The starting design is a 93-residue helical minibinder that lies against a MADF domain-containing protein from the aphid Macrosiphum euphorbiae. Every structure here is a computer model, and every verdict on binding is a prediction drawn from it, not a measurement.

Target: MDLEMLIELVRERKCLYNMSEKNYSDHQLKENLWREIASTLKQPVENCKKSWTNLRDAFRRAAKKSVTKSGQKSKNIKKMEI

Starting design: MEIDLKKVLDAALGMSPEQRAQMFRELVRGARTKDDKQEAFVLLLAFFAVLKRKLKRLAGSDTEEAKRKRKEYKQELSNLTGAFAAVEEELDQ

In silico complex, binder last:
Amino acid sequence: MDLEMLIELVRERKCLYNMSEKNYSDHQLKENLWREIASTLKQPVENCKKSWTNLRDAFRRAAKKSVTKSGQKSKNIKKMEI
Amino acid sequence: MEIDLKKVLDAALGMSPEQRAQMFRELVRGARTKDDKQEAFVLLLAFFAVLKRKLKRLAGSDTEEAKRKRKEYKQELSNLTGAFAAVEEELDQ
Repeated sequence: MDLEMLIELVRERKCLYNMSEKNYSDHQLKENLWREIASTLKQPVENCKKSWTNLRDAFRRAAKKSVTKSGQKSKNIKKMEI
Repeated sequence: MEIDLKKVLDAALGMSPEQRAQMFRELVRGARTKDDKQEAFVLLLAFFAVLKRKLKRLAGSDTEEAKRKRKEYKQELSNLTGAFAAVEEELDQ
């Protein structure tokens, strides 16, 4: 699956990810939008949703790891001793 | 948004790793509202996907070029997530 194309298609449909959107909680609209994305990618709807969720969650985990521990950099510095 | 994500990604790939890291920081820093932050998050997620795809395409290659590229892409992933973390830290003030 082309993940960059998936992200572009989702980005065009803000209510799928942006909590500030009026229609963010409109389940029926979101499902229709996912069907459009799936049709464009020629992939099952559930595969598109799963790929989006997995990618988003992986990035949030990586970013949180960078944010929550300023000491992470100190630990790495010790390991990088010449 | 009229901006083509693919064009933005292509332009960014012509930059040095440090120029891309600075662009990521500016993108997140300019995101002041919850709406802006969610839009910035999606753009950064696109770069995250590109970098992970590049690493996946190098999987199993043992050439010195492939080893060097893997290190570069891993550093860029760290720069990407570090830029996001830096902005989150500022917002806690």

The binder's third helix makes most of the contact. Its Phe41, Leu44, Leu45 and Phe48 gather around the target's Phe59, while its Glu39 and Arg53 form salt bridges with the target's Lys14 and Glu4. The first helix rests near target Ile7 and Glu8, and the fourth runs from target Phe59 to Val67. This is our first working design, and edits carry forward only when they improve the prediction.

True or false: the D4E, F48L variant is predicted to outperform the working design.

Result: False, it is predicted to bind far worse, and no reliable pose emerges. Binder Asp4 sits in a loop near the like-charged target Glu8, and glutamate keeps that charge. Phe48, on the third helix, covers target Leu55, Ala58 and Phe59. Leucine may fill that space poorly, but we cannot separate the two edits.

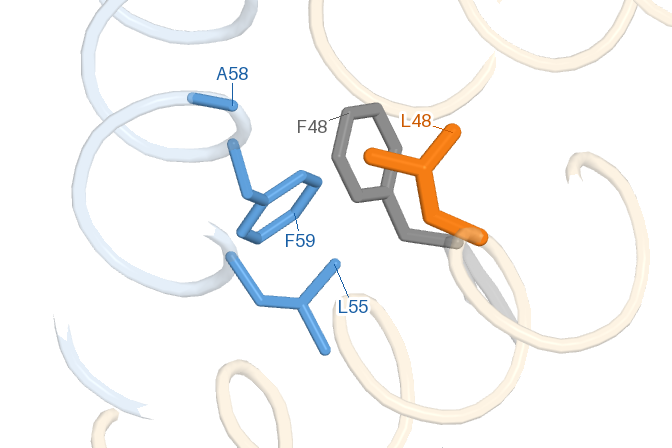
F48L beside target Leu55, Ala58 and Phe59, with the variant laid onto the earlier pose, the old side chain gray, the new one orange and target residues blue. In every panel, a dashed line is a polar contact in that particular model; the text follows the consensus of the predictions, so the two can differ.

Would ordering L45F be expected to give us a better binder?

Result: No, a far worse one, by prediction. Binder Leu45 nestles among target Trp52, Leu55, Arg56 and Phe59, and with phenylalanine there the model finds no convincing placement. The likely reason is that a rigid ring is too bulky for a pocket that leucine already fills.

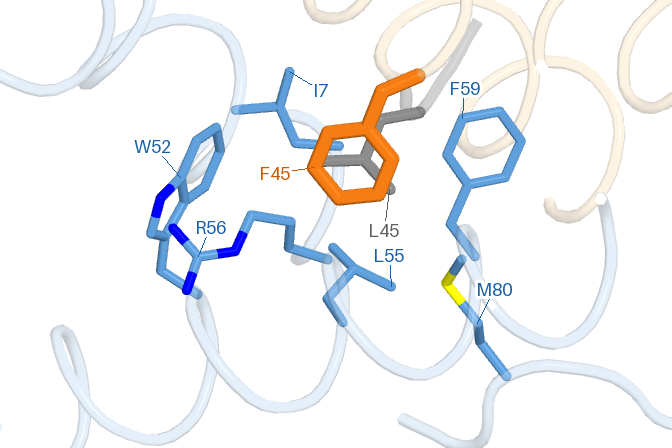
L45F among target Ile7, Trp52, Leu55, Arg56, Phe59 and Met80.

Which direction does the predicted affinity move with E2R and V42L?

Result: Upward, and this becomes the working design. On the third helix, Val42 touches target Arg11 and Tyr17, while the longer leucine also reaches Ile7 and Trp52, plausibly filling a hydrophobic gap. In the opening loop, Glu2 has no lasting contact, and Arg2 lies near the like-charged target Arg11. Binder Glu39 also switches its salt bridge from target Lys14 to Arg11. Neither edit can claim the gain alone.

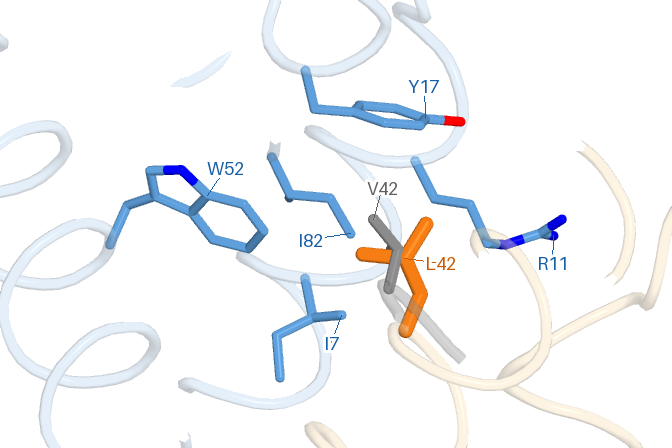
V42L with target Ile7, Arg11, Tyr17, Trp52 and Ile82.

Hypothetically, would G82R make the modelled binding worse or better?

Result: Neither, so Gly82 stays. Glycine and arginine alike only graze target Ser66 from the fourth helix. The long, charged side chain finds no partner, which suggests a position at the rim of the interface.

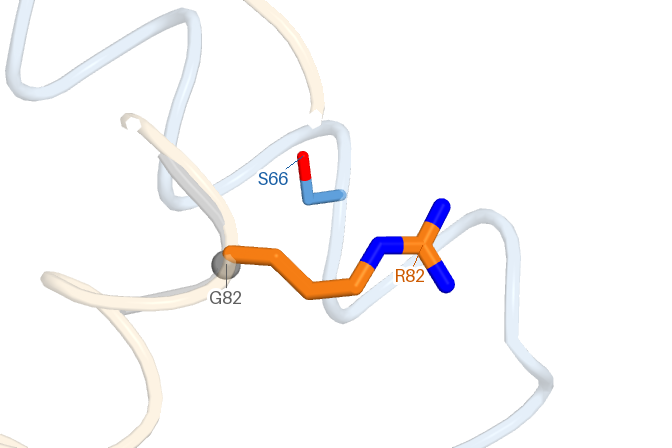
G82R near target Ser66.

Is the V50L variant predicted to be the better binder?

Result: No, it is predicted comparable, and we keep Val50. This third-helix valine rests against target Glu4. Leucine does too, and a backbone hydrogen bond to Glu4 appears, but extra hydrocarbon beside a charged residue seems to offer little.

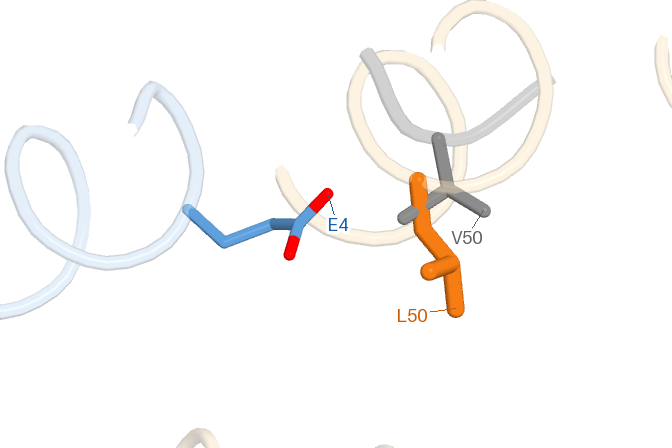
V50L against target Glu4.

True or false: L42F, F48V, A49D and V50Y together would outperform the working design in predicted binding.

Result: False, they would underperform, and the pose shifts. All four lie on the third helix. Phe42 trades target Ile7 for Val10. Val48 keeps Phe59 but loses Leu55, Ala58 and Ala62. Asp49 leaves target Leu55 for Leu3, bringing a charge to a greasy surface, and Tyr50 loses Glu4. Thinner hydrophobic cover may be the cost, though no single edit is isolated.

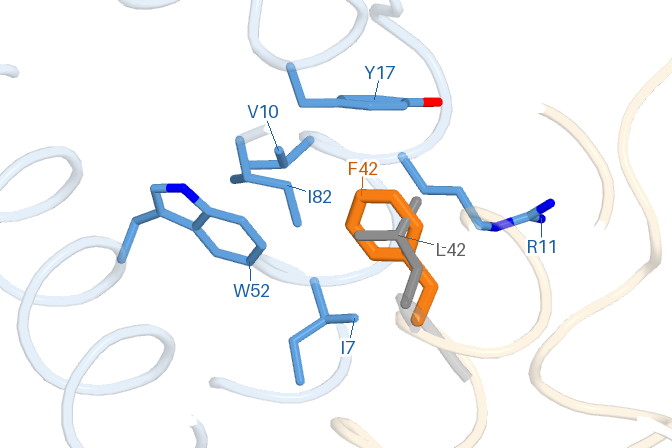
L42F with target Ile7, Val10, Arg11, Tyr17, Trp52 and Ile82.

Would ordering R2Y, F41H, R53W and T81V give us a better predicted binder?

Result: No, a far worse one. Binder Phe41 lies against target Arg56, Phe59, Met80 and Ile82, whereas the smaller, more polar histidine just brushes Arg56. Trp53 gives up the salt bridge to target Glu4, Val81 loses contact with Phe59, and Tyr2 hardly meets Arg11. Any of these changes could contribute.

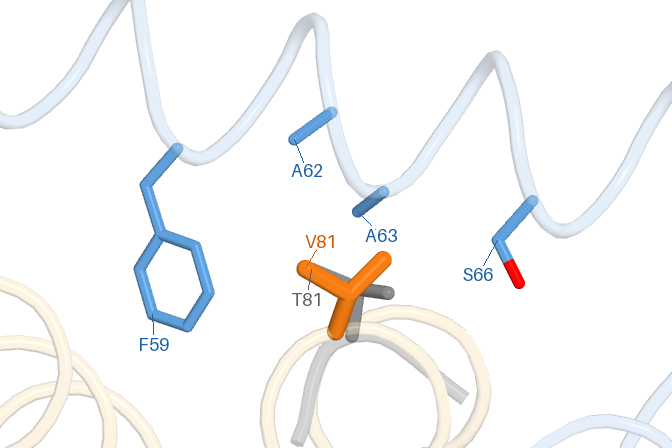
T81V beside target Phe59, Ala62, Ala63 and Ser66.

Where does the computed affinity go with R2P and F84L?

Result: Sharply downward, with the binder settling into a different position. Pro2 makes no lasting contact where Arg2 was near target Arg11. On the fourth helix, Phe84 touches target Phe59, Arg60 and Ala63, but leucine keeps only Phe59. Binder Leu44 also parts from target Phe59. Either edit, or both, could drive the movement.

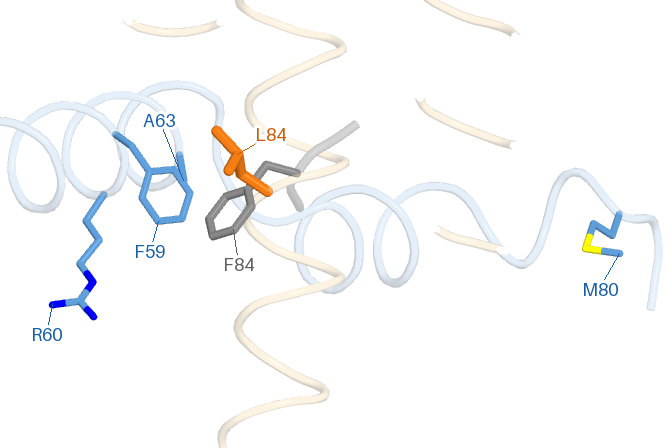
F84L with target Phe59, Arg60, Ala63 and Met80.

Would L5F make this binder worse or better in the model?

Result: Neither better nor worse, so Leu5 remains. From the first helix, leucine leans on target Ile7 and Glu8, and phenylalanine adds Arg11. This largely charged surface apparently tolerates a ring without rewarding it.

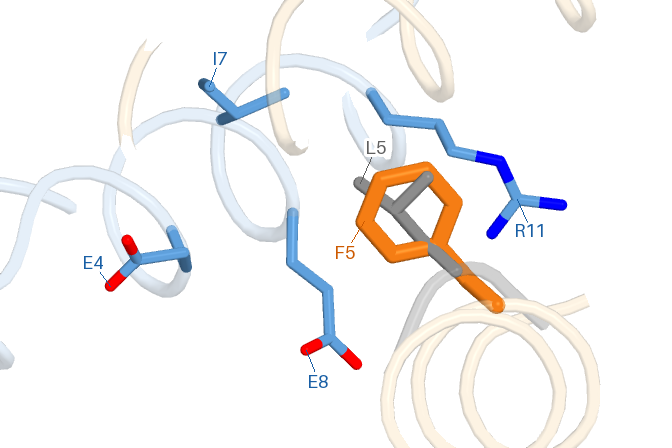
L5F alongside target Glu4, Ile7, Glu8 and Arg11.

Is L80V predicted to make the better binder?

Result: Yes, predicted better, and Val80 joins the working design. Both leucine and valine touch target Phe59 from the fourth helix, and binder Leu42 actually loses its contact with target Trp52. The contacts do not explain the gain. Perhaps the shorter side chain lets the helices settle more comfortably around Phe59.

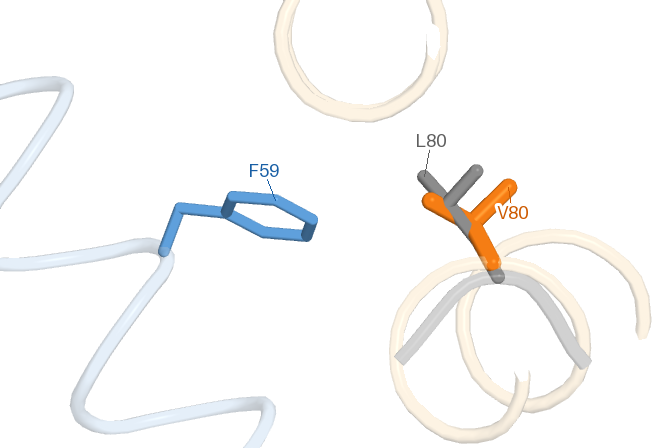
L80V next to target Phe59.

True or false: the L43I, K74Y variant is expected to beat the working design.

Result: False, it is expected to bind worse. Neither binder position 43, on the third helix, nor 74, on the fourth, holds a contact with the target before or after. The interface offers no explanation, so we might suspect an effect on the binder's own fold.

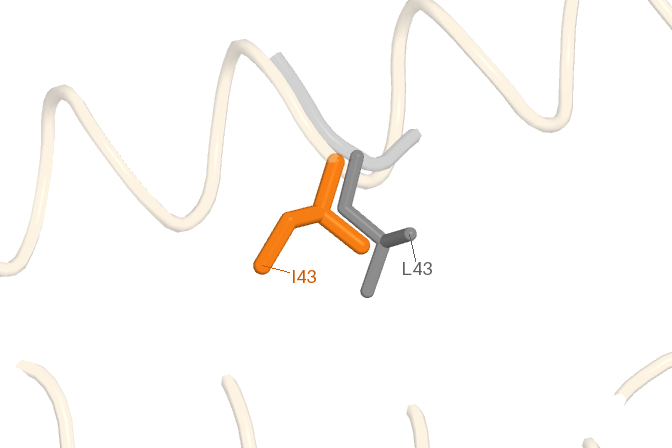
L43I, with no target residue close enough to draw.

If we ordered E39K with F84L, should we expect a better binder?

Result: No, the prediction is far worse, with no trustworthy pose. Binder Glu39 forms a salt bridge with target Arg11, so lysine would probably turn attraction into repulsion. Phe84, here touching target Phe59, Ala63 and Met80, changes too. F84L has now appeared in two poor designs, but never alone.

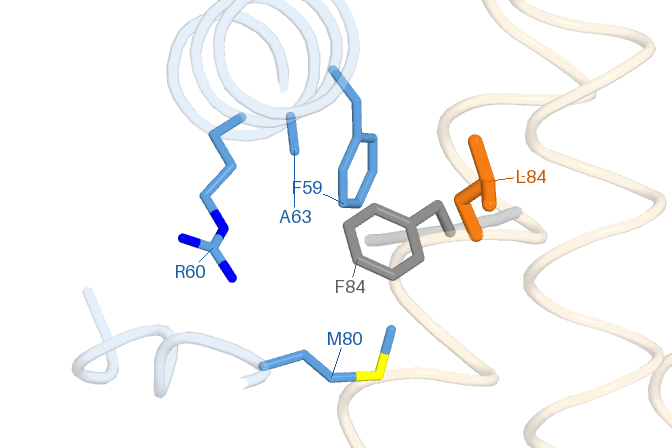
F84L near target Phe59, Arg60, Ala63 and Met80.

Which way does the predicted affinity move with L45F and A49L?

Result: Far downward, and again the model cannot place the binder with confidence. Leu45 sits among target Ile7, Trp52, Leu55 and Phe59, with Ala49 a helical turn away against Leu55. Both edits add bulk, probably crowding a snug site. L45F was already enough to lose the pose, so we learn little about Leu49.

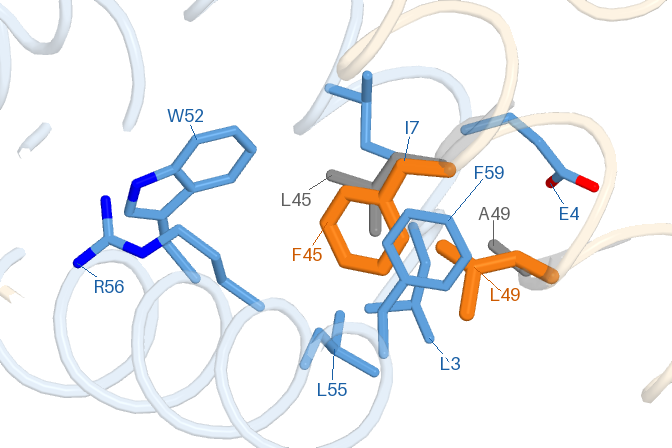
L45F and A49L among target Leu3, Glu4, Ile7, Trp52, Leu55, Arg56 and Phe59.

Suppose we make K74Y alone: is the modelled binding worse or better?

Result: Neither, and the working design is unchanged. Lysine and tyrosine both stay clear of the target. This points to L43I, alone or in combination, as the source of the earlier drop. Isoleucine branches close to the backbone and may sit less well in that helix.

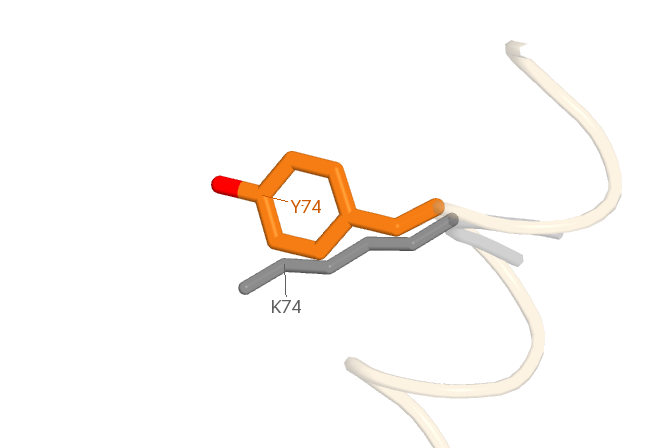
K74Y, with no target residue near enough to show.

Is the E39D, K74Y, S78I, F84G variant predicted to be the better binder?

Result: Yes, predicted better, and all four edits carry forward. The shorter Asp39 keeps the salt bridge to target Arg11. Tyr74 stays out of contact, and Ile78 skims target Ser66, which Ser78 did not steadily reach. Gly84 gives up the ring's contacts with target Ala63 and Met80 and only grazes Phe59, so that ring is evidently dispensable here. Meanwhile, binder Arg2 settles against target Arg11 and hydrogen-bonds to its backbone. The gain belongs to the set as a whole.

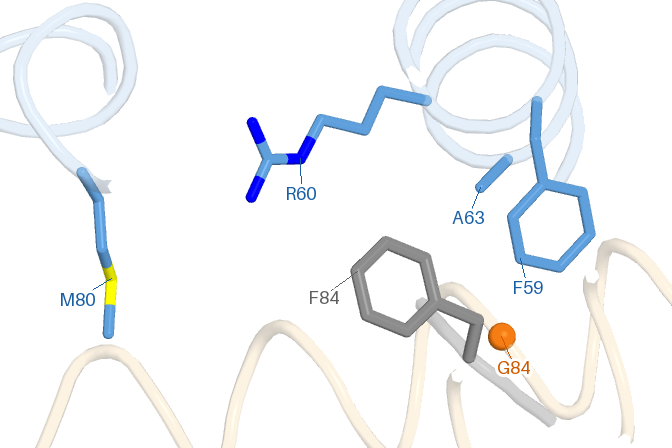
F84G with target Phe59, Arg60, Ala63 and Met80.

True or false: F48M, T81Q, G82Y and A85S would outperform the working design in the prediction.

Result: False, they would fall far short, and the pose moves. Met48 keeps target Leu55 and Phe59 but loses Ala58 and Ala62. Gln81 retains only Ala62, giving up threonine's contacts with Phe59 and Ala63 and its hydrogen bond to Ser66. Tyr82 loses glycine's faint touch on Ser66, and Ser85 scarcely reaches Ala63, where alanine rested. Together, the edits seem to loosen the fit along this target helix.

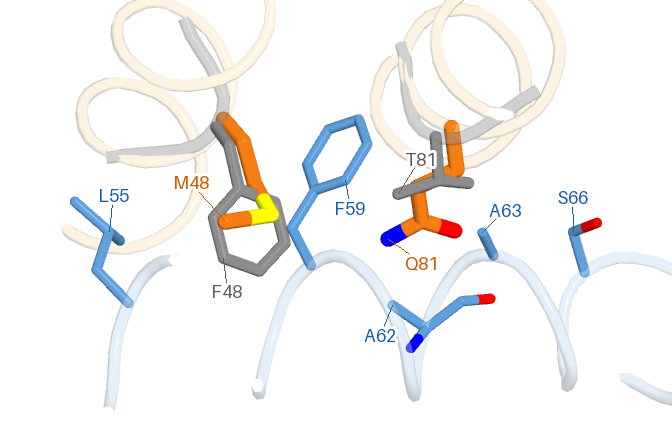
T81Q and F48M with target Leu55, Phe59, Ala62, Ala63 and Ser66, the old binder laid onto the new pose.

The best design overall therefore carries E2R, E39D, V42L, K74Y, S78I, L80V and F84G. It is predicted to bind far better than the start, with a confidently modelled interface.

Final design: MRIDLKKVLDAALGMSPEQRAQMFRELVRGARTKDDKQDAFLLLLAFFAVLKRKLKRLAGSDTEEAKRKRKEYYQELINVTGAGAAVEEELDQ

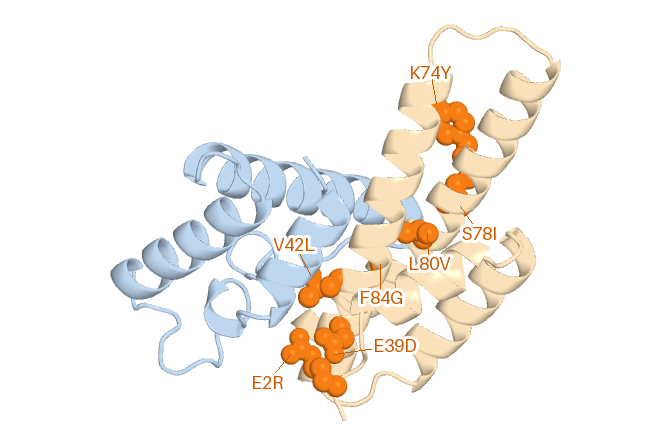
The whole final complex, with the target pale blue, the binder pale orange and side chains that differ from the start as orange spheres.

So what does this target want? The predictions favor a closely fitted hydrophobic core over its Ile7, Trp52, Leu55 and Phe59. On the binder, that means leucine at 42 and 45, phenylalanine at 41 and 48, a small alanine at 49, and valine rather than leucine at 80. Thr81 suits the edge, with a methyl group for packing and a hydroxyl for target Ser66. Of these choices, only those at 45 and 80 rest on single edits.

Around that core, the predictions favor complementary charges: an acid at binder position 39 for target Arg11, and arginine at 53 for Glu4. The final model also pairs binder Asp35 with target Lys14 and binder Glu88 with target Arg60, while binder Arg2 hydrogen-bonds to target Tyr17 and the backbone of Arg11.

The predictions argue most directly against a ring at binder position 45. From combined edits, they also caution against replacing Phe48, reversing the charge at 39, or placing isoleucine at 43 or leucine at 84. Larger side chains at 5, 50 and 82 bring no predicted benefit, so this target seems to reward fit more than added bulk.